Target, acyl carrier protein from Flavobacteriaceae: MDKKEQFKKVKEIVTVYLPEDVPKEAISKESNLINELNINSANMVDIVLDVEDAFGIRLENSDMDQIHTIEDALNIINQKVVNKNN

Starting minibinder: SPLPIKSKAYVRSWLSRFFAAKRTEESRSLLRQAASLYNRLEAATTLEEKQRLNAQLDTTKRKVEAAVAAQ

A model of the two together, with the target as the first chain:
Amino acid sequence: MDKKEQFKKVKEIVTVYLPEDVPKEAISKESNLINELNINSANMVDIVLDVEDAFGIRLENSDMDQIHTIEDALNIINQKVVNKNN
Amino acid sequence: SPLPIKSKAYVRSWLSRFFAAKRTEESRSLLRQAASLYNRLEAATTLEEKQRLNAQLDTTKRKVEAAVAAQ
Repeated sequence: MDKKEQFKKVKEIVTVYLPEDVPKEAISKESNLINELNINSANMVDIVLDVEDAFGIRLENSDMDQIHTIEDALNIINQKVVNKNN
Repeated sequence: SPLPIKSKAYVRSWLSRFFAAKRTEESRSLLRQAASLYNRLEAATTLEEKQRLNAQLDTTKRKVEAAVAAQ
């Protein structure tokens, strides 16, 4: 799965949990999940679990400490997907 | 007296504990349950319902914490 397809899938997952007052057009690679998209911490739980299921990966505390934007998430997802195939 | 409604900072700290726990089918179910309770708490319109849901969320959070301690 290339990075373009990874972004599309992550955007689809994140869109499910956006507050009603945040349009899906606000989602870009630079978007901060909590501070700009206003995703609450409970919905972050569901997002993480949905991402793990969608990509067949595990996200750990050290990974989540590095994830602030969608691009951060994509970099970690790609790294995890590559590593599980090795 | 009733437990205070959770702040953003408190929920964020609790989310960190979520990633420390092993994600078995049981812990994944507990985490989904916690997310549902928080969202129902945000939607609740009476103080009594808010207090009941907040207590249930705290109980579920303690189950997650126990799973982390068992690692």

All structures and binding outcomes described here are computed, not measured.

## Trial 1: N39L

The starting design is the first parent. N39L replaces Asn39 on binder helix 2, which hydrogen-bonds to target Asn40 and Asn43. Computed binding goes down, and no reliable pose emerges. Leucine is similar in size but lacks the amide, so lost hydrogen bonding is the likely cause.

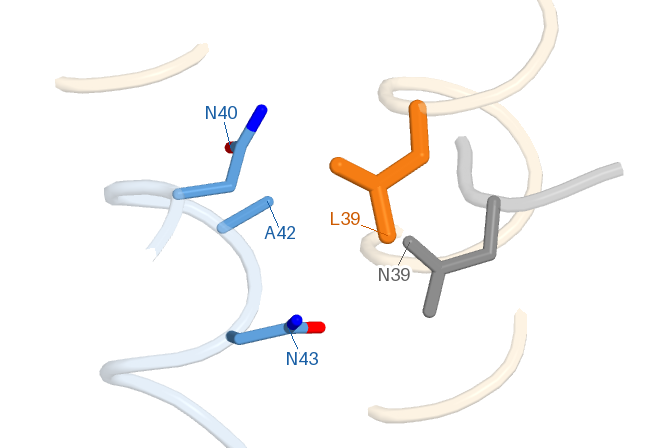
N39L beside target Asn40 and Asn43, with the old side chain gray, the new one orange and target residues blue. These views use one predicted model apiece and draw its polar contacts as dashes; the description keeps to bonds found in a majority of the models.

## Trial 2: R32G

R32G removes a helix 2 arginine that forms salt bridges with target Asp46, Asp50 and Asp53 and rests against Leu49. The variant ranks far lower and cannot be placed with confidence. Glycine offers this acidic patch no countercharge and may also loosen the helix.

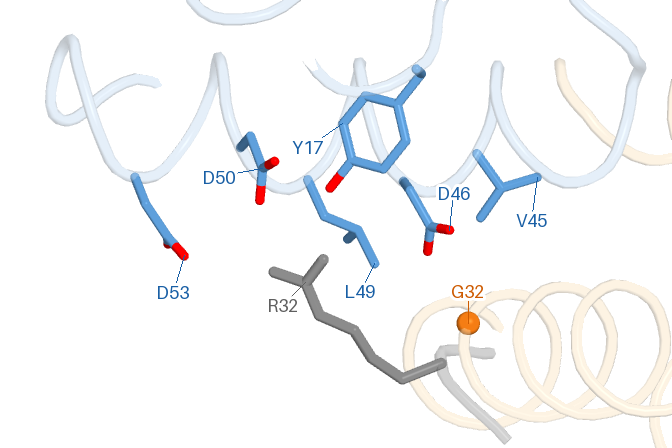
R32G opposite target Asp46, Leu49, Asp50 and Asp53.

## Trial 3: A35Y

A35Y enlarges a helix 2 alanine lying against target Ala42. Computed binding drops sharply. The pose is uncertain, but a site where methyl groups meet probably has no room for an aromatic ring.

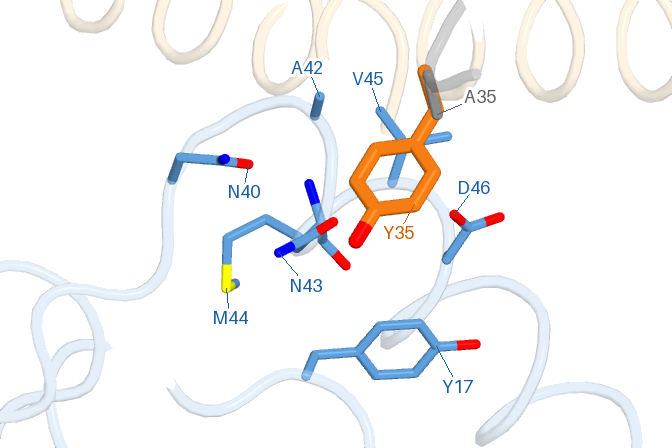
A35Y laid onto the parent's pose, near target Ala42, Val45 and Asp46.

## Trial 4: R23A+L31P+N39T

Binder loop residue Arg23 forms a salt bridge with target Glu52 and hydrogen-bonds to the Leu59 backbone. On helix 2, Leu31 grazes target Val45 and Leu49, while Asn39 bonds to target Asn40 and Asn43. Mutating all three gives a much lower rank and no dependable pose. Lost polar contacts and a helix-breaking proline could each contribute.

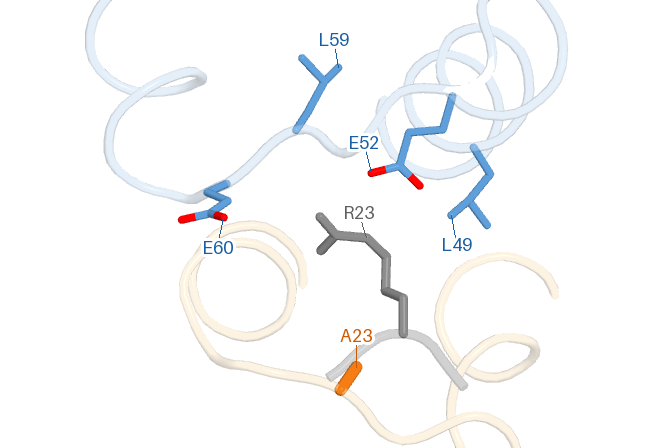
R23A superimposed on the parent's pose, near target Glu52 and Leu59.

## Trial 5: R28L

R28L replaces a helix 2 arginine that lies across target Leu49 and pairs with Glu52 and Asp53. Computed binding falls steeply, leaving the docking unresolved. Leucine is nonpolar like arginine's stem, which suggests that charge and reach are what is missing.

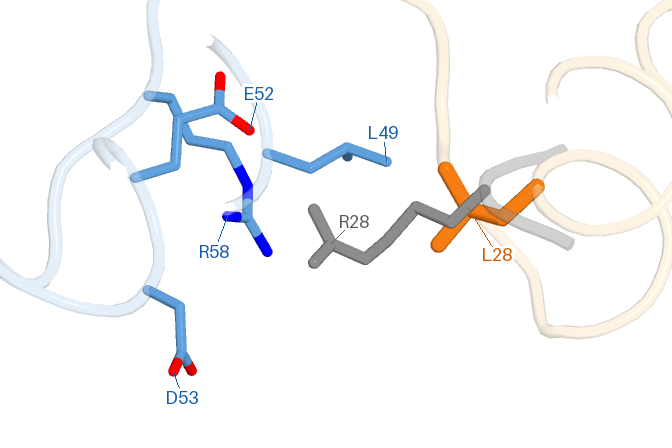
R28L near target Leu49, Glu52 and Asp53.

## Trial 6: R32Q

R32Q puts a neutral amide where binder Arg32 meets target Asp46, Asp50 and Asp53. It ranks far below the parent, without a trustworthy pose. Glutamine suits helices and can hydrogen-bond, so this result and R32G together point to a need for the long, charged side chain.

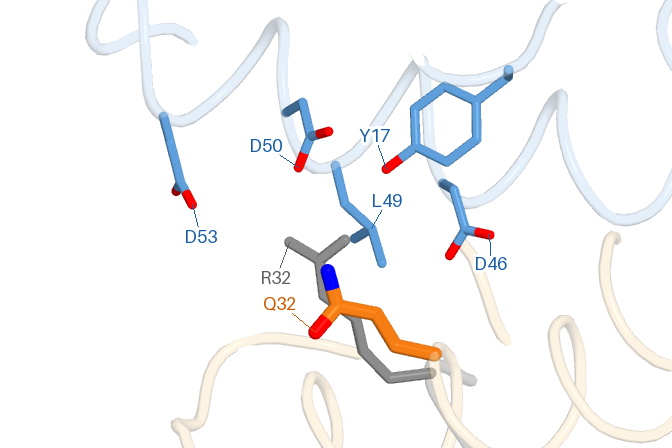
R32Q facing target Asp46, Asp50 and Asp53.

## Trial 7: F18M+F19Q+R28M

On binder helix 1, Phe18 touches target Leu49, and Phe19 sits among target Val48, Leu59, Glu60, Asn61 and Met64. Both change along with the salt-bridging Arg28, and computed binding goes down. New contacts cannot be assigned. Lost charge and nonpolar packing are plausible causes, though they do not explain why the decline is milder than with R28L alone.

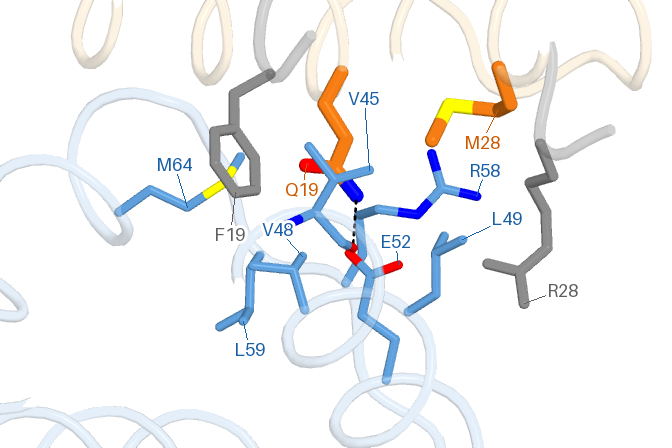
F19Q and R28M with target Val48, Leu49, Glu52 and Met64.

## Trial 8: R23W

R23W swaps out the loop arginine that engages target Glu52 and the Leu59 backbone. The design ranks much lower, and its placement is doubtful. The rigid indole may fit poorly here, besides being unable to form the salt bridge.

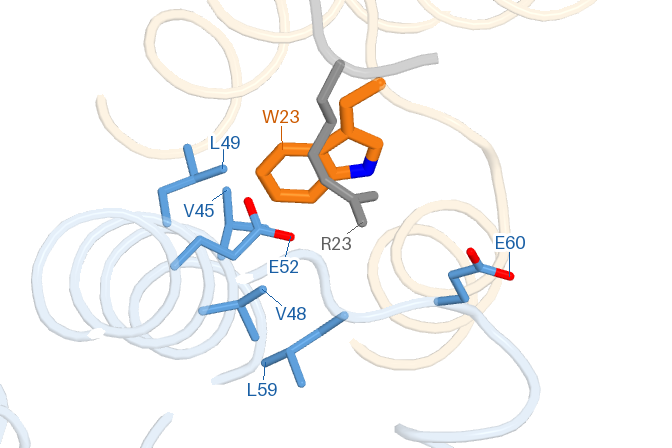
R23W laid onto the parent's pose, beside target Leu49, Glu52 and Leu59.

## Trial 9: F19R+L31V

These mutations alter binder Phe19, set against target Val48 and Met64, and binder Leu31, at the fringe of target Val45 and Leu49. A large drop in computed binding follows, with no settled pose. Burying a charge on a nonpolar patch may be costly, as may valine's weaker helix preference.

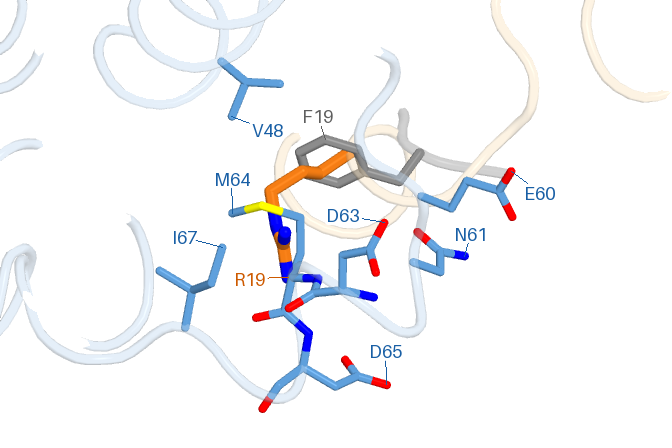
F19R overlaid on the parent's pose, near target Val48, Asn61 and Met64.

## Trial 10: S16L

S16L changes a helix 1 serine linked to target Asn61 by a backbone hydrogen bond. The variant ranks lower and lacks a convincing pose. A backbone bond need not depend on the side chain, so the contacts offer no clear explanation.

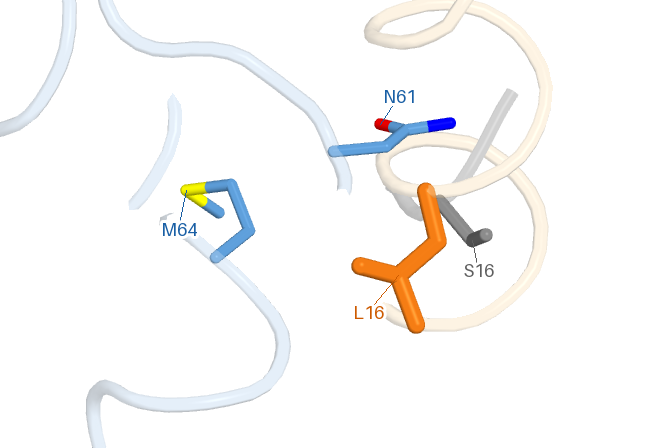
S16L near target Asn61 and Met64.

## Trial 11: F19K+Y38W

Binder Phe19 covers the patch around target Val48 and Met64, while Tyr38 on helix 2 leans on target Ala42. With lysine and tryptophan in their places, computed binding declines and the pose becomes unreliable. Lysine may suit the nonpolar patch poorly, but the larger ring could also be responsible.

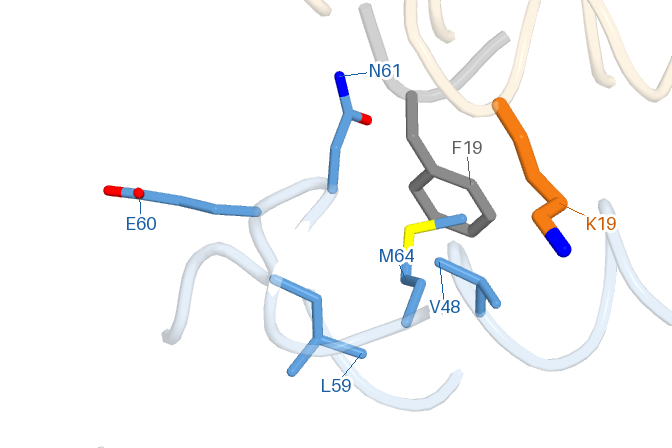
F19K with target Val48, Leu59, Asn61 and Met64.

## Trial 12: R12D+F19L

Both mutations lie on helix 1, where Arg12 only brushes target Ile34 and Ser41, and Phe19 contacts target Val48, Leu59, Glu60, Asn61 and Met64. Computed binding goes up sharply, and this variant becomes the parent.

The pose shifts. Binder Asp12 packs against and hydrogen-bonds to target Ser41, and binder Leu19 settles on target Val45, Val48 and Met64. Binder Leu15, Ala20 and Arg23 gain contacts with target Ala42, Asn61 and Leu49, respectively, while binder Val11, Ser16 and Phe18 lose theirs. Aspartate is a good acceptor for a serine hydroxyl, and leucine may allow closer seating while staying nonpolar. Neither mutation is tested alone, so the gain belongs to the pair.

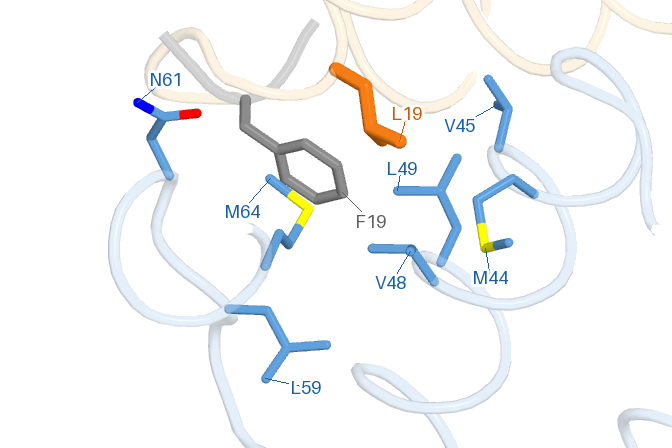
F19L among target Val45, Val48 and Met64.

## Trial 13: L19V+R28M

In the new parent, Leu19 contacts target Val45, Val48 and Met64. Binder Arg28 pairs with target Glu52 and Asp53 and bonds to the Leu49 backbone. The double mutant ranks far lower, with its position undetermined. Valine may be too short for the patch, and methionine cannot supply arginine's polar contacts.

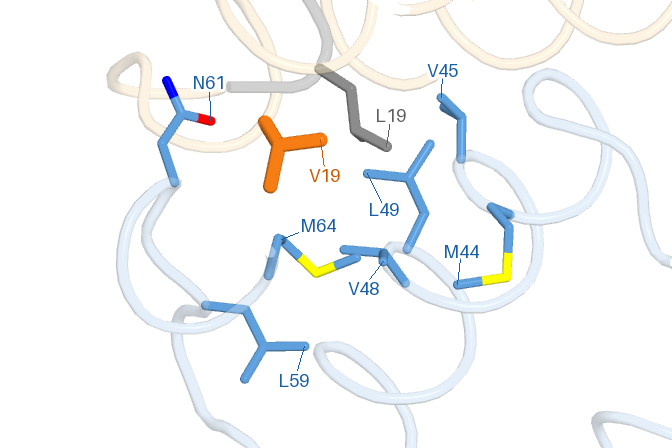
L19V near target Val45, Val48 and Met64.

## Trial 14: A20E+E25R+L31N

Ala20 on binder helix 1 touches target Asn61. On helix 2, Glu25 forms a salt bridge with target Arg58, and Leu31 skims target Val45. Computed binding is much reduced by the three mutations, and no firm pose results. Possible causes include repulsion from target Arg58, a new carboxylate near an acidic surface and a polar amide beside valine.

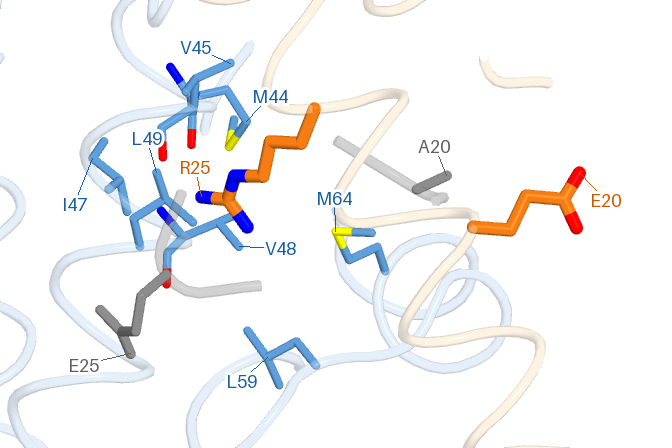
E25R and A20E laid onto the parent's pose, with target Val48, Leu49, Leu59 and Met64.

## Trial 15: R28Y

R28Y places an aromatic ring where binder Arg28 meets target Leu49, Glu52 and Asp53. The rank falls a long way, and the contacts cannot be read reliably. As with leucine, the likely cost is the loss of the salt bridges.

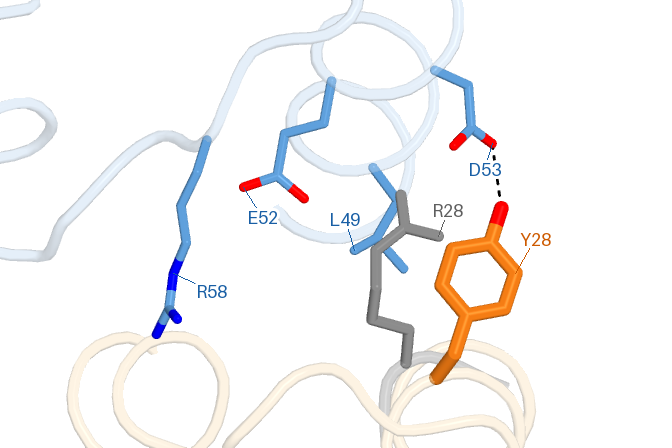
R28Y beside target Leu49, Glu52 and Asp53.

## Trial 16: L31R

L31R changes only binder Leu31, which makes marginal contact with target Val45. Computed binding goes down steeply, with no credible pose. The old contact seems too slight to account for this, so the trouble is more probably a long, charged side chain forced against nonpolar surface.

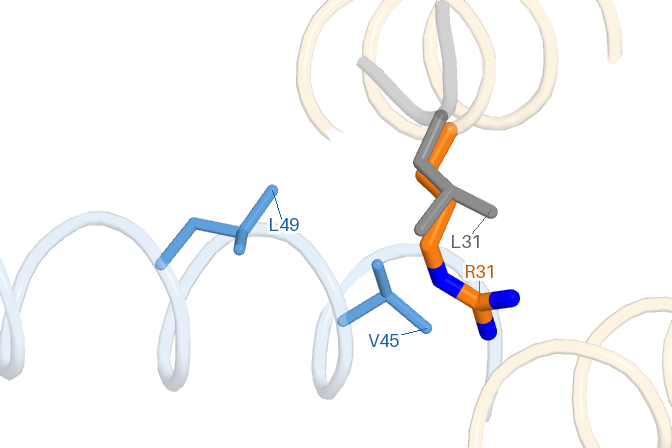
L31R near target Val45 and Leu49.

## Trial 17: K61M

K61M replaces a lysine on binder helix 3 that has no persistent contact with the target. The variant ranks higher and becomes the parent. Met61 makes no lasting contact either, although binder Leu31 now packs against target Val45. The effect is presumably indirect, perhaps through the binder's own helix packing.

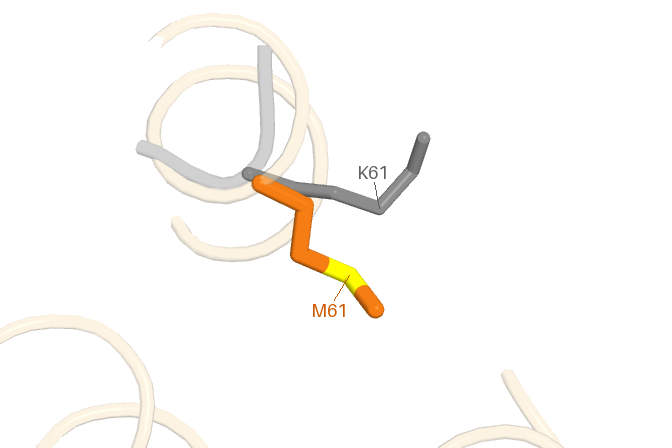
K61M, with no target residue close enough to draw.

## Trial 18: D12T+A35W

Binder Asp12 hydrogen-bonds to target Ser41, and binder Ala35 fits against target Ala42 and Val45. Replacing both sends computed binding far down and leaves the pose in doubt. Crowding by tryptophan would be consistent with A35Y, though losing the aspartate may also matter.

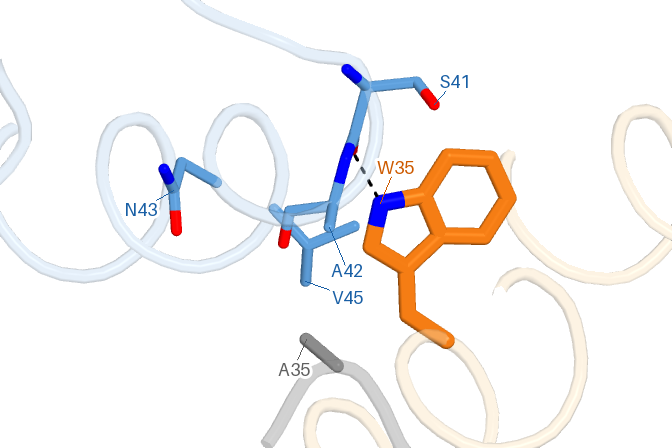
A35W near target Ala42 and Val45.

## Trial 19: L15F+A20K+K22V

On binder helix 1, Leu15 contacts target Ser41, Ala42 and Val45, and Ala20 touches target Asn61. Binder loop residue Lys22 has no consistent target partner. Together the mutations raise computed binding, and all three are kept.

Phe15 covers the same residues as leucine did, Lys20 retains target Asn61 and adds a salt bridge to Asp65, and Val22 stays off the interface. Binder Leu19 gains target Leu49, but binder Arg23 loses its contacts and Glu25 approaches the like-charged target Asp53. The broader ring and new charge pair may outweigh these costs, though their contributions cannot be separated.

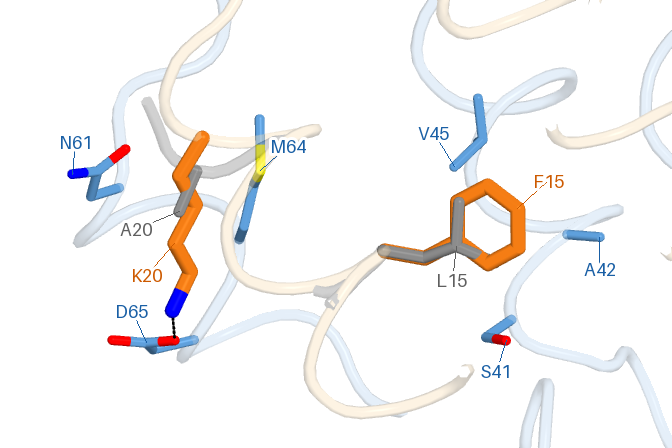
L15F and A20K with target Ser41, Ala42, Val45, Asn61 and Asp65.

## Final design and target preferences

The highest-ranked design carries R12D+L15F+F19L+A20K+K22V+K61M. Its computed binding is far above that of the start, and its interface is predicted with confidence.

Final sequence: SPLPIKSKAYVDSWFSRFLKAVRTEESRSLLRQAASLYNRLEAATTLEEKQRLNAQLDTTMRKVEAAVAAQ

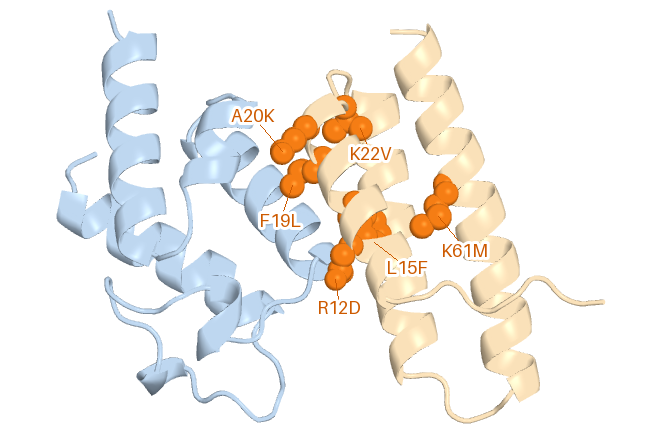
The final complex, with the target pale blue, the binder pale orange and side chains that differ from the start as orange spheres.

The predictions favor a binder that covers the target's nonpolar Ala42, Val45, Val48, Leu49 and Met64 and meets the neighboring acids with positive charge. Single mutations give the clearest evidence on binder helix 2. They favor arginine at 28 and 32 for target Asp46, Asp50, Glu52 and Asp53, a nonpolar leucine at 31, a small residue at 35, and a hydrogen-bonding asparagine at 39 for target Asn40 and Asn43.

On helix 1, where the support comes from combined mutations, the predictions favor aspartate at 12 for target Ser41, a large nonpolar residue at 15, leucine at 19 and lysine at 20 for target Asp65. Away from the interface, methionine ranks above lysine at binder position 61.

The changes to avoid, by the same predictions, are neutralizing binder Arg28 or Arg32, placing bulky rings at 23 or 35, putting leucine at 16 or 39, and introducing polar or charged side chains at 19 or 31.